# Reading an antibody interface with SUMO3, swap by swap

The target is small ubiquitin-related modifier 3 (SUMO3): MSEEKPKEGVKTENDHINLKVAGQDGSVVQFKIKRHTPLSKLMKAYCERQGLSMRQIRFRFDGQPINETDTPAQLEMEDEDTIDVFQQQTGGVPESSLAGHSF

The starting antibody Fv, numbered sequentially along its heavy (H:) and light (L:) chains, is: VH: QVQLVQSGAEVKKPGASVKVSCKGSGYNIEDYTMHWVRQAPGQRLEWIGEIFAKYGALKYNQKFKGRVTLTVDISASTAYMELSSLRSEDTAVYYCAREDLKKNDQIWGQGTLVTVSS VL: DVVMTQSPLSLPVTPGEPASISCRSSQSLLNSNGNTKLNWYLQKPGQSPQLLIYGVSNRVSGVPDRFSGSGSGTDFTLKISRVEAEDVGVYYCMQSTHSPPTFGQGTKVEIK

Modelled complex:
């Protein structure tokens, strides 16, 4: 049973927030990121950890694509906000994985 | 030489918490994913979660969500797993394991027995 | 969660003879990217688990070539072409195609 608890402001000095990245495999990966760091760092870290290519997937927040230079502050993200990951629609067979296997 | 050394065995009562440490040496702990896995006596292995300290990236088995917290103290080169609201079925050996996605290999700690009994 | 079922659960072998361990999953382990994340581990007596095979058939560096993995979909096999005394222990399959990663119940290989 998940606990519903509204976050009471930022517990840090507004430097960091926790973001969730929801994958199509049913996983949720949490990232701790500075509010002014480009989200490209999170997206690259996610792809590296999940064994995915940036070309194979898209990242969205509130239904909108995330650009590589966007920051959590610019998108007005709050602690515990969710980023969704979707398969890239290329009109063909997905590319072979370029990353190693995870646990 | 890469090594993972875990804290010693713990005996706890139901309802308490336990924090198991996993000290890494021979590598930069923030650059690799640390997994936590447990094995109850005579039972199969069970994945608890993982942490990639560089970005604070966390993944938890939903079975444990709300009871487990994974952290890394980078300056101490030590990963921690804290499990709260302990029950007798939490009695198990708890392992940390470092994953290297480039080499596709893993280094495991020696295990920490946590016993939960009245 | 994906259920992994191993057979046999106990496998006494004579040294020098082959051994074969089956692992079946409750769902296909082929993901949308065409990858199958199926690993094999050995836990020797009194030791931590060690990864032997990743991605169905790839041996970790240092693992002898007498170990081989195969399979697809829901059916997977680990074979040891000639069992040695150092191969005793419990073998586990594990899938990570689907979250959370899940393990089989183990197959105890021992010398008879």
């Amino acid at each position: 049973m998940s606990e519903e608890k509204p976050k009471e402001g930022v517990k840090t000095e507004n430097d960091h927030i926790n973001l969730k990245v929801a994958g199509q495999d049913g996983s949720v990966v949490q990232f701790k990121i500075k509010r002014h760091t480009p989200l490209s760092k999170l997206m690259k870290a996610y792809c590296e950890r999940q064994g995915l290519s940036m070309r194979q997937i898209r990242f969205r927040f509130d239904g909108q694509p995330i650009n590589e230079t966007d920051t959590p502050a610019q998108l007005e993200m709050e602690d515990e906000d969710t980023i969704d990951v979707f398969q890239q629609q290329t009109g063909g067979v997905p590319e072979s994985s370029l990353a190693g296997h995870s646990f | 030489q890469v090594q993972l050394v875990q804290s010693g065995a713990e005996v706890k009562k139901p309802g308490a918490s336990v924090k198991v440490s996993c000290k890494g040496s021979g590598y930069n702990i923030e650059d690799y994913t640390m997994h936590w896995v447990r094995q109850a006596p005579g039972q199969r292995l069970e994945w608890i979660g993982e942490i990639f300290a560089k970005y604070g990236a966390l993944k938890y088995n939903q079975k444990f969500k709300g009871r487990v917290t994974l952290t890394v103290d980078i300056s101490a080169s030590t990963a921690y797993m804290e499990l709260s609201s302990l029950r007798s079925e939490d009695t198990a050996v708890y392992y940390c394991a470092r994953e290297d996605l480039k080499k596709n290999d893993q280094i495991w700690g020696q295990g920490t027995l946590v016993t939960v009994s009245s | 969660d994906v259920v992994m079922t191993q057979s046999p659960l106990s496998l006494p072998v004579t040294p020098g003879e082959p051994a074969s361990i089956s692992c079946r999953s409750s769902q296909s382990l082929l993901n949308s990217n065409g990858n199958t994340k199926l690993n094999w581990y050995l836990q020797k007596p009194g030791q931590s688990p060690q990864l032997l095979i990743y991605g169905v058939s790839n041996r970790v560096s240092g693992v002898p070539d007498r170990f081989s993995g195969s399979g697809s979909g829901t059916d997977f096999t680990l074979k040891i072409s000639r069992v040695e005394a150092e191969d005793v222990g419990v073998y586990y399959c594990m899938q990570s195609t689907h979250s959370p990663p899940t393990f089989g119940q183990g197959t105890k290989v021992e010398i008879k």

Every effect on binding described here, like every structure, comes from computation rather than experiment.

## Design 1

Problem: What does H:L101N/L:S99N do by placing asparagine in both CDR3 loops?

Solution: Computed binding goes down. In the parent sequence, H:Leu101 rests against target Arg49 and His101, while L:Ser99 touches target Ser27 and shares a backbone hydrogen bond with Asp25. The variant has no reliable pose, so lost hydrophobic packing is only a possible cause.

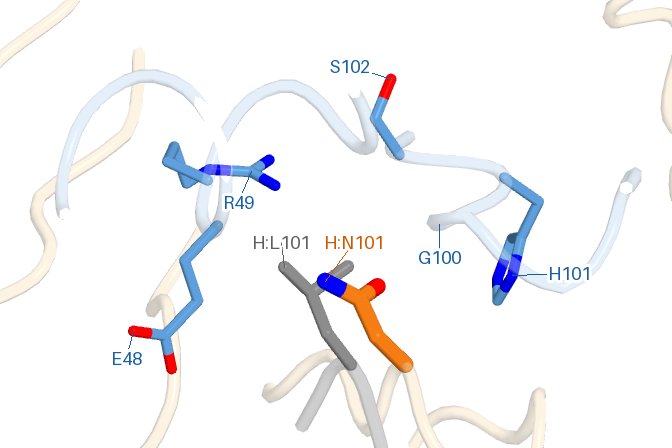
H:L101N near target Arg49 and His101, with the old side chain gray, the new one orange and target residues blue. Throughout, dashed lines are the polar contacts of just the one model drawn; some don't hold up in repeat predictions, and the text doesn't count them.

## Design 2

Problem: How does H:G56A/H:L101H, in CDR-H2 and CDR-H3, compare with the parent sequence?

Solution: Predicted affinity is lower. H:Gly56 originally skims the target strand from Gln30 to Lys32, and the new contacts cannot be placed with confidence. H:Leu101 again gives way to something more polar, suggesting a preference for hydrophobic residues, though the alanine could also be responsible.

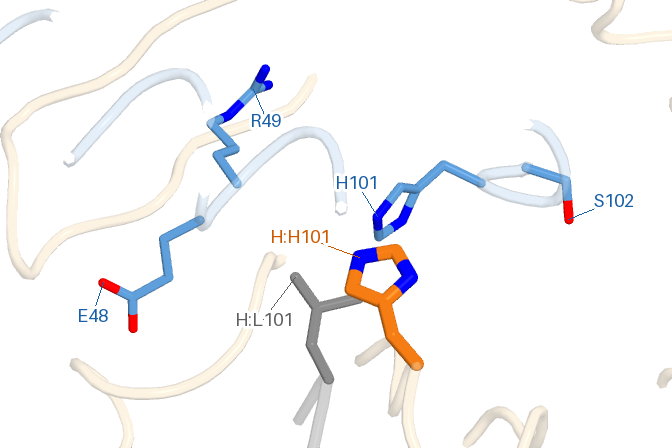
H:L101H beside target Glu48, Arg49, His101 and Ser102.

## Design 3

Problem: What follows when H:A57I/H:E99Y enlarges side chains in the same two loops?

Solution: The modelled interaction gets weaker. H:Ala57 normally sits against target Phe31, and H:Glu99 contacts target Ser102 and hydrogen bonds to the backbone of Phe103. Either bulkier replacement might crowd its site, but there is no trustworthy pose to confirm it.

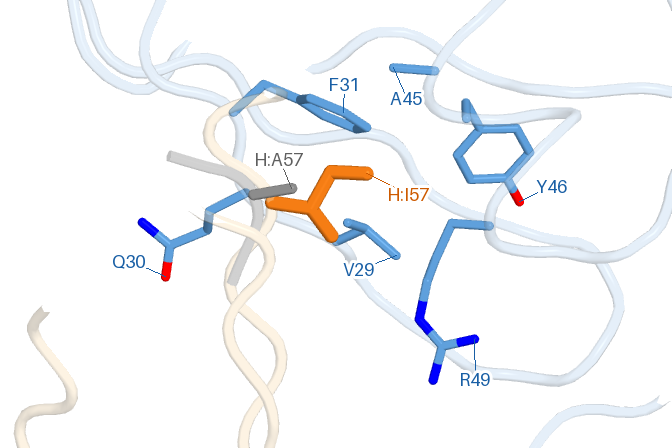
H:A57I overlaid on the parent's pose, near target Val29, Phe31 and Ala45.

## Design 4

Problem: How does the target respond to H:T33D/H:A57D, which adds aspartates to CDR-H1 and CDR-H2?

Solution: Predicted binding is reduced, and the binding geometry becomes uncertain. H:Thr33 grazes target Arg49, so an acid there looks reasonable. However, H:Ala57 faces target Phe31, where burying a charge would probably be costly.

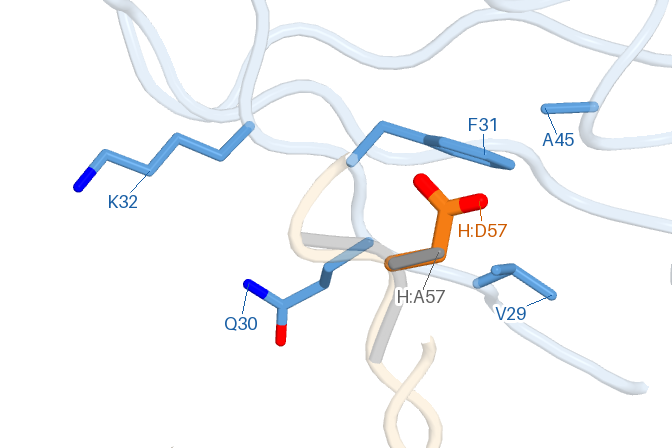
H:A57D superimposed on the parent's pose, beside target Gln30, Phe31 and Lys32.

## Design 5

Problem: What is the effect of L:G55N/L:M94L, in CDR-L2 and CDR-L3?

Solution: The pair is predicted to diminish binding. L:Gly55 has no consistent target contact, whereas L:Met94 lies against target Phe103. Branched leucine may fit that ring less well than flexible methionine, or the loop may need its glycine. No dependable structure emerges to distinguish these ideas.

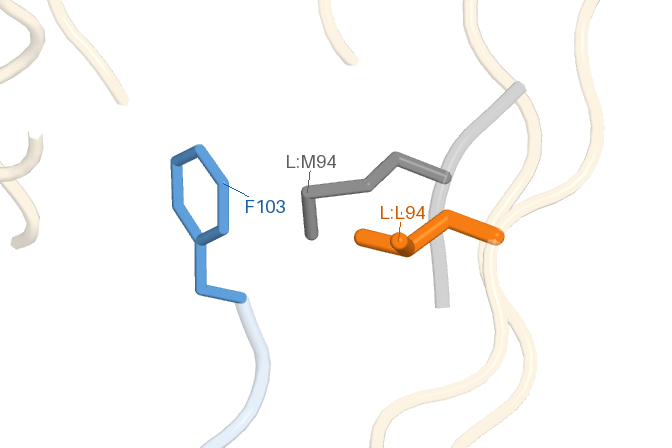
L:M94L next to target Phe103.

## Design 6

Problem: Does H:L58F/L:G55E, with a swap in each CDR2 loop, change the prediction?

Solution: Computed binding drops, with no convincing pose. H:Leu58 bonds to target Gln30 backbone to backbone, which phenylalanine could also do in principle, so the old contacts do not explain the result. Both designs that replace L:Gly55 fare worse, but neither isolates that swap.

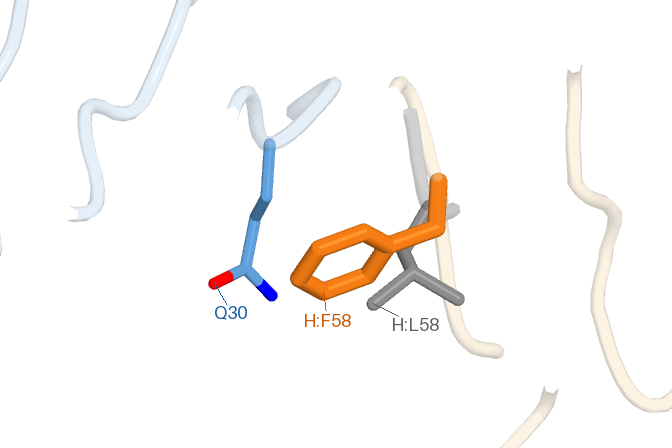
H:L58F alongside target Gln30.

## Design 7

Problem: What happens with H:T33I/H:G56N, in CDR-H1 and CDR-H2?

Solution: Predicted binding is improved, and this becomes the parent sequence. Two glancing contacts turn into packing: H:Ile33 against target Arg49, and H:Asn56 against target Lys32. H:Leu101 meanwhile loses its contact with that arginine. Arginine and lysine have long hydrocarbon stems, which plausibly offer the new side chains a surface, though neither swap can be credited alone.

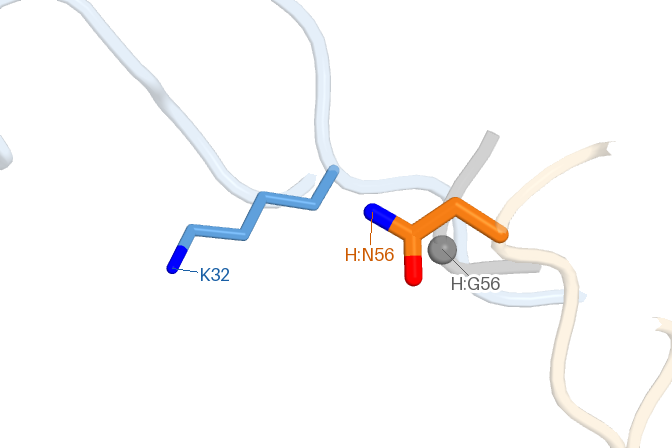
H:G56N beside target Lys32.

## Design 8

Problem: How does CDR-H3 take to H:E99D/H:N104F?

Solution: The modelled interaction weakens. H:Glu99 hydrogen bonds to target His101, Ser102 and Phe103, but H:Asp99 retains only the bond to the Phe103 backbone. H:Phe104 gains packing against target His101, where asparagine merely brushed the neighboring residues. The shorter acid probably gives up more than the ring supplies.

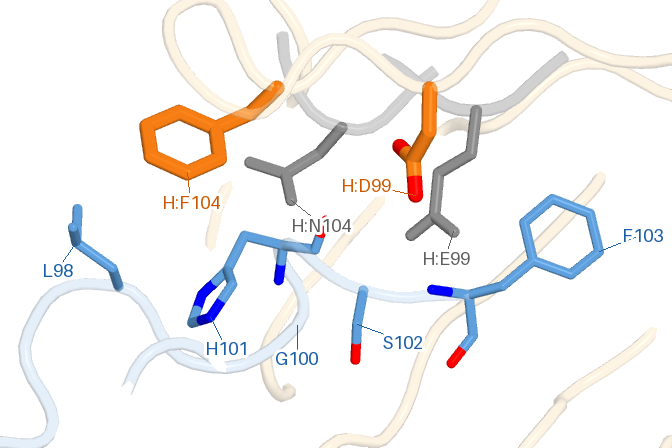
H:E99D/H:N104F with target Gly100, His101, Ser102 and Phe103.

## Design 9

Problem: What comes of H:K59D/L:T97A, a charge reversal in CDR-H2 and a smaller residue in CDR-L3?

Solution: Predicted affinity falls. H:Lys59 sits near the like charge of target Arg49, but it also leans on target Val29, while L:Thr97 hardly reaches target Asp25. Aspartate may be too short to replace the lysine's packing, although the variant cannot be placed reliably.

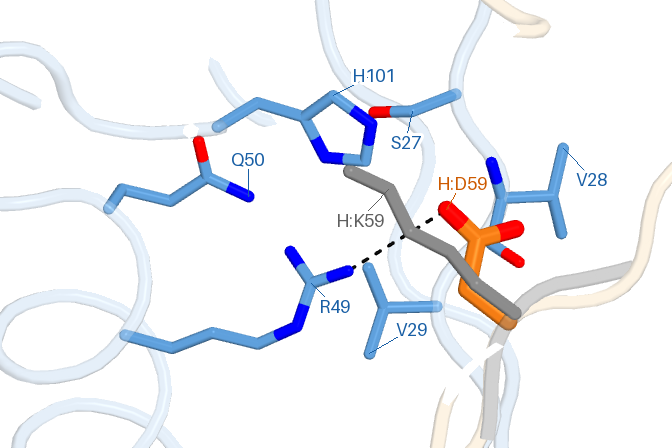
H:K59D near target Ser27, Val29 and Arg49.

## Design 10

Problem: What do the aromatic rings of H:K59Y/H:L101F bring to CDR-H2 and CDR-H3?

Solution: Predicted binding is essentially unchanged, so the parent sequence stays. H:Tyr59 keeps the contact with target Val29 and adds Ser27 and Arg49. H:Phe101 trades target His101 for Glu48 and Arg49. Both positions seem to tolerate large side chains that can pack, though opposing effects could be cancelling.

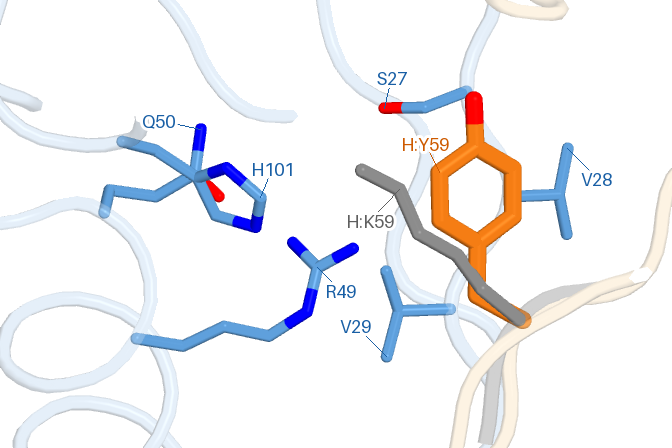
H:K59Y among target Ser27, Val29 and Arg49.

## Design 11

Problem: How does the single CDR-L3 swap L:H98L fare?

Solution: Computed binding goes up, and the swap joins the parent sequence. L:His98 only grazes Asp25 in a target loop, whereas L:Leu98 settles against it. Leucine's side chain cannot hydrogen bond to an acid, so the gain probably comes from a closer fit in shape.

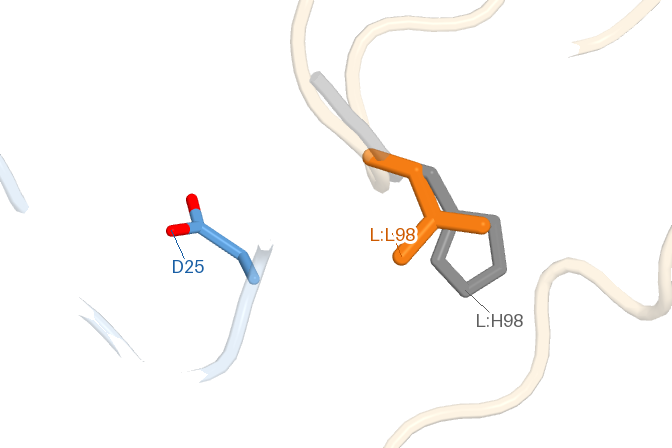
L:H98L next to target Asp25.

## Design 12

Problem: What happens when H:H35F exchanges one ring for another in CDR-H1?

Solution: Predicted affinity is far lower. H:His35 lies against target Phe103, but H:Phe35 finds no lasting contact, and the pose shifts. H:Gln106 loses target Phe103, H:Glu99 its salt bridge to target Arg49, and H:Lys59 its hydrogen bond to target Gln50. Histidine's smaller, polar ring apparently supports the arrangement of the wider interface.

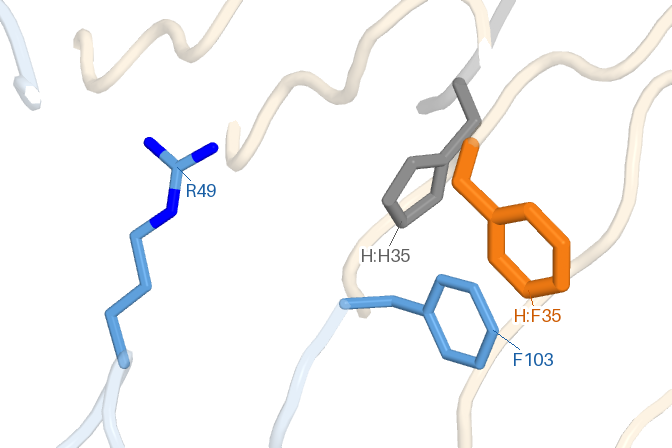
H:H35F with target Arg49 and Phe103.

## Design 13

Problem: What results from H:E50D/L:K37Q, which shortens a CDR-H2 acid and removes a CDR-L1 charge?

Solution: Computed binding stays about level, and neither swap is kept. H:Asp50 preserves the salt bridge to target Arg49 without glutamate's packing, and L:Gln37, like the lysine, makes only faint contact. Changes elsewhere may balance: for example, H:Phe52 gains packing against target Arg49 while H:Glu99 loses its salt bridge there.

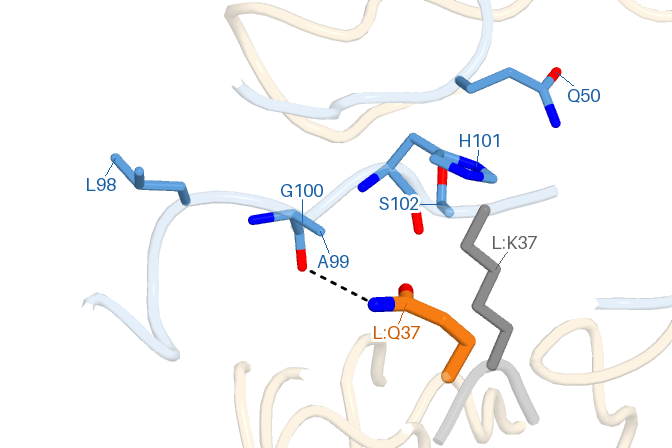
L:K37Q near target Gln50, Gly100, His101 and Ser102.

## Design 14

Problem: Where does H:E99S/L:N33D, in CDR-H3 and CDR-L1, leave the interaction?

Solution: The modelled interaction gets much weaker, with no credible pose. In the parent sequence, H:Glu99 links target Arg49 with the backbone of Ser102 and Phe103, while L:Asn33 only skims target Leu52, Gln87 and Pro94. Serine lacks glutamate's reach and charge, making it the likelier cause, though the new aspartate may contribute.

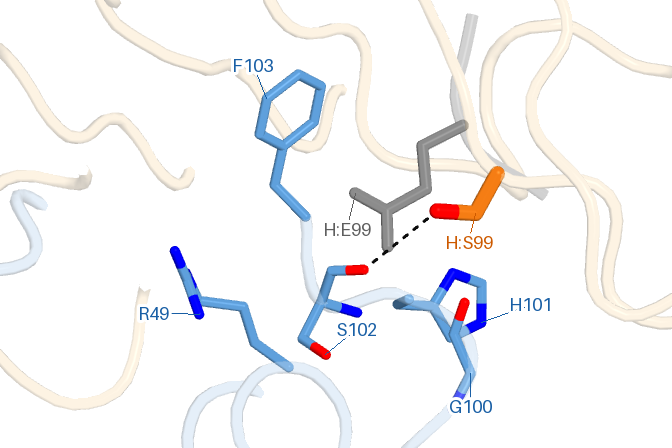
H:E99S beside target Arg49, Ser102 and Phe103.

## Design 15

Problem: What does H:N104T do on its own in CDR-H3?

Solution: Predicted affinity is about the same, and the parent sequence stands. H:Asn104 touches target Gly100 and hydrogen bonds to its backbone, whereas threonine keeps only the packing. That bond seems to add little, perhaps because water can take its place.

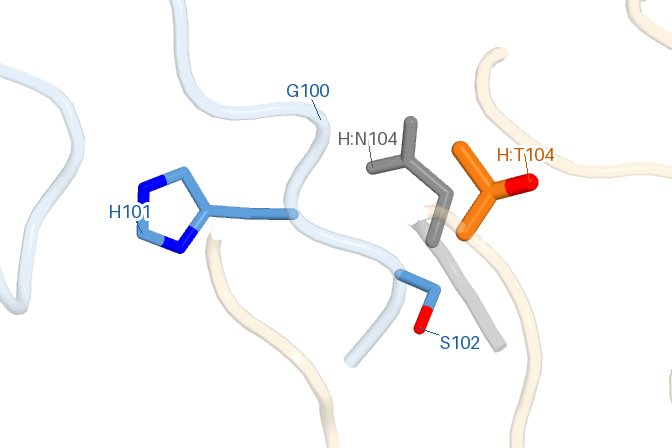
H:N104T near target Gly100, His101 and Ser102.

## Design 16

Problem: How do the larger side chains of H:F52W/L:N35K play out in CDR-H2 and CDR-L1?

Solution: The pair is predicted to boost binding and enters the parent sequence. H:Phe52 scarcely reaches target Glu48, but H:Trp52 covers both Glu48 and Arg49 on the helix. Nearby, H:Tyr55 exchanges target Glu48 for Lys41. L:Lys35 rests on target Leu98, as the asparagine did. Tryptophan's broader ring is a plausible explanation, but the lysine may matter too.

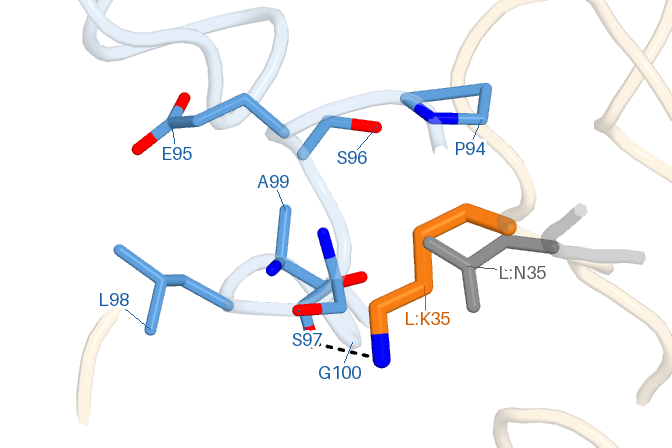
L:N35K along the target stretch from Pro94 to Gly100, including Leu98.

## Design 17

Problem: What changes when L:N33Q lengthens a CDR-L1 amide?

Solution: The modelled interaction holds roughly steady, and the swap is not carried forward. L:Asn33 hydrogen bonds to target Gln87, while L:Gln33 instead bonds to target Gln56 and packs against it and Leu52. The two arrangements appear to be of similar value.

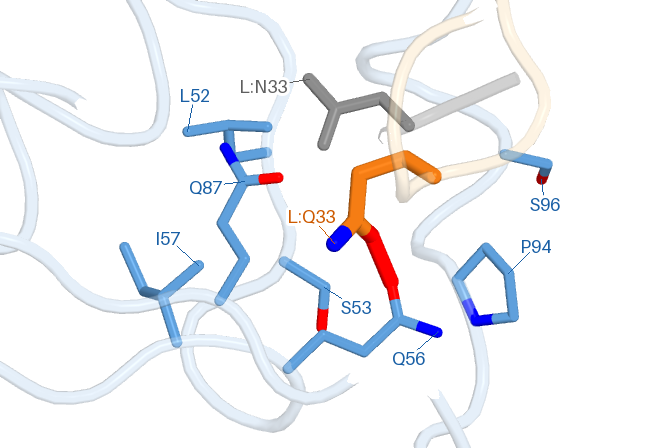
L:N33Q among target Leu52, Gln56 and Gln87.

## Design 18

Problem: What is the effect of H:W52F/H:A97M, which restores a CDR-H2 phenylalanine and enlarges a CDR-H3 residue?

Solution: Computed binding goes down sharply, so the parent sequence is retained. H:Phe52 gives up tryptophan's packing against target Glu48 and Arg49. H:Met97 presses on target Phe103, which alanine only brushed, and L:Pro101 also gains contact with it, but H:Gln106 loses its hold on target Ser102 and Phe103. Reduced helix coverage and crowding around that ring may both contribute.

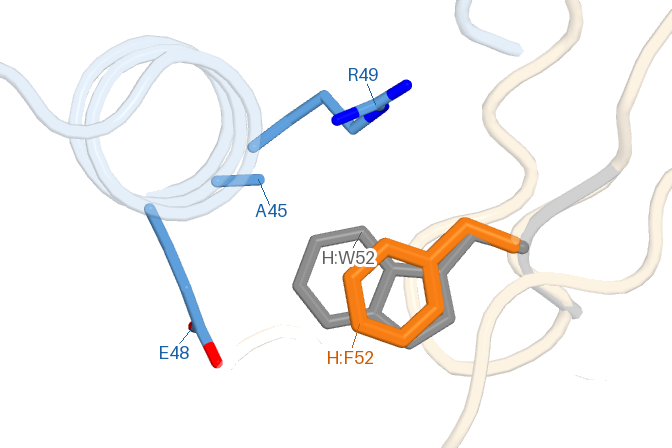
H:W52F beside target Ala45, Glu48 and Arg49.

## What this target wants

Design 16 ranks best overall, with predicted binding far stronger than the start's. It carries H:T33I/H:F52W/H:G56N/L:N35K/L:H98L.

Its sequence is: VH: QVQLVQSGAEVKKPGASVKVSCKGSGYNIEDYIMHWVRQAPGQRLEWIGEIWAKYNALKYNQKFKGRVTLTVDISASTAYMELSSLRSEDTAVYYCAREDLKKNDQIWGQGTLVTVSS VL: DVVMTQSPLSLPVTPGEPASISCRSSQSLLNSNGKTKLNWYLQKPGQSPQLLIYGVSNRVSGVPDRFSGSGSGTDFTLKISRVEAEDVGVYYCMQSTLSPPTFGQGTKVEIK

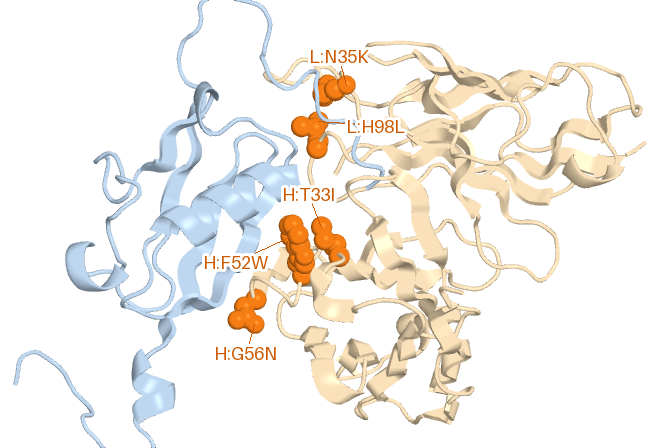
The whole final complex, with the target pale blue, the binder pale orange and side chains that differ from the start as orange spheres.

The predictions favor a closely fitted pocket for the target's terminal Phe103, lined by H:His35, H:Trp47, H:Gln106 and L:Met94. Beside it they favor a long acid, H:Glu99, which reaches both the target's tail backbone and Arg49.

On the target helix, they favor surrounding Arg49 with hydrophobic H:Ile33, a broad aromatic at H:Trp52 and an acid at H:Glu50, where aspartate also appears tolerable. The neighboring H:Leu101 seems best kept hydrophobic.

Along the target strand, the favored arrangement has backbone hydrogen bonds from H:Asn56 and H:Leu58, a small H:Ala57 against target Phe31, and a side chain as long as H:Lys59 to reach target Val29. In the light chain, nonpolar L:Leu98 suits target Asp25, L:Ser99 bonds to that residue's backbone, and L:Lys35 meets target Leu98. There is room for conservative swaps at H:Asn104 and L:Asn33.

The clearest swap to avoid is H:H35F. With less certainty, because the swaps come in pairs, the predictions also disfavor replacing H:Glu99 or L:Gly55, reshaping the pocket at H:Ala97 or L:Met94, adding bulk or charge at H:Ala57, and making H:Leu101 polar.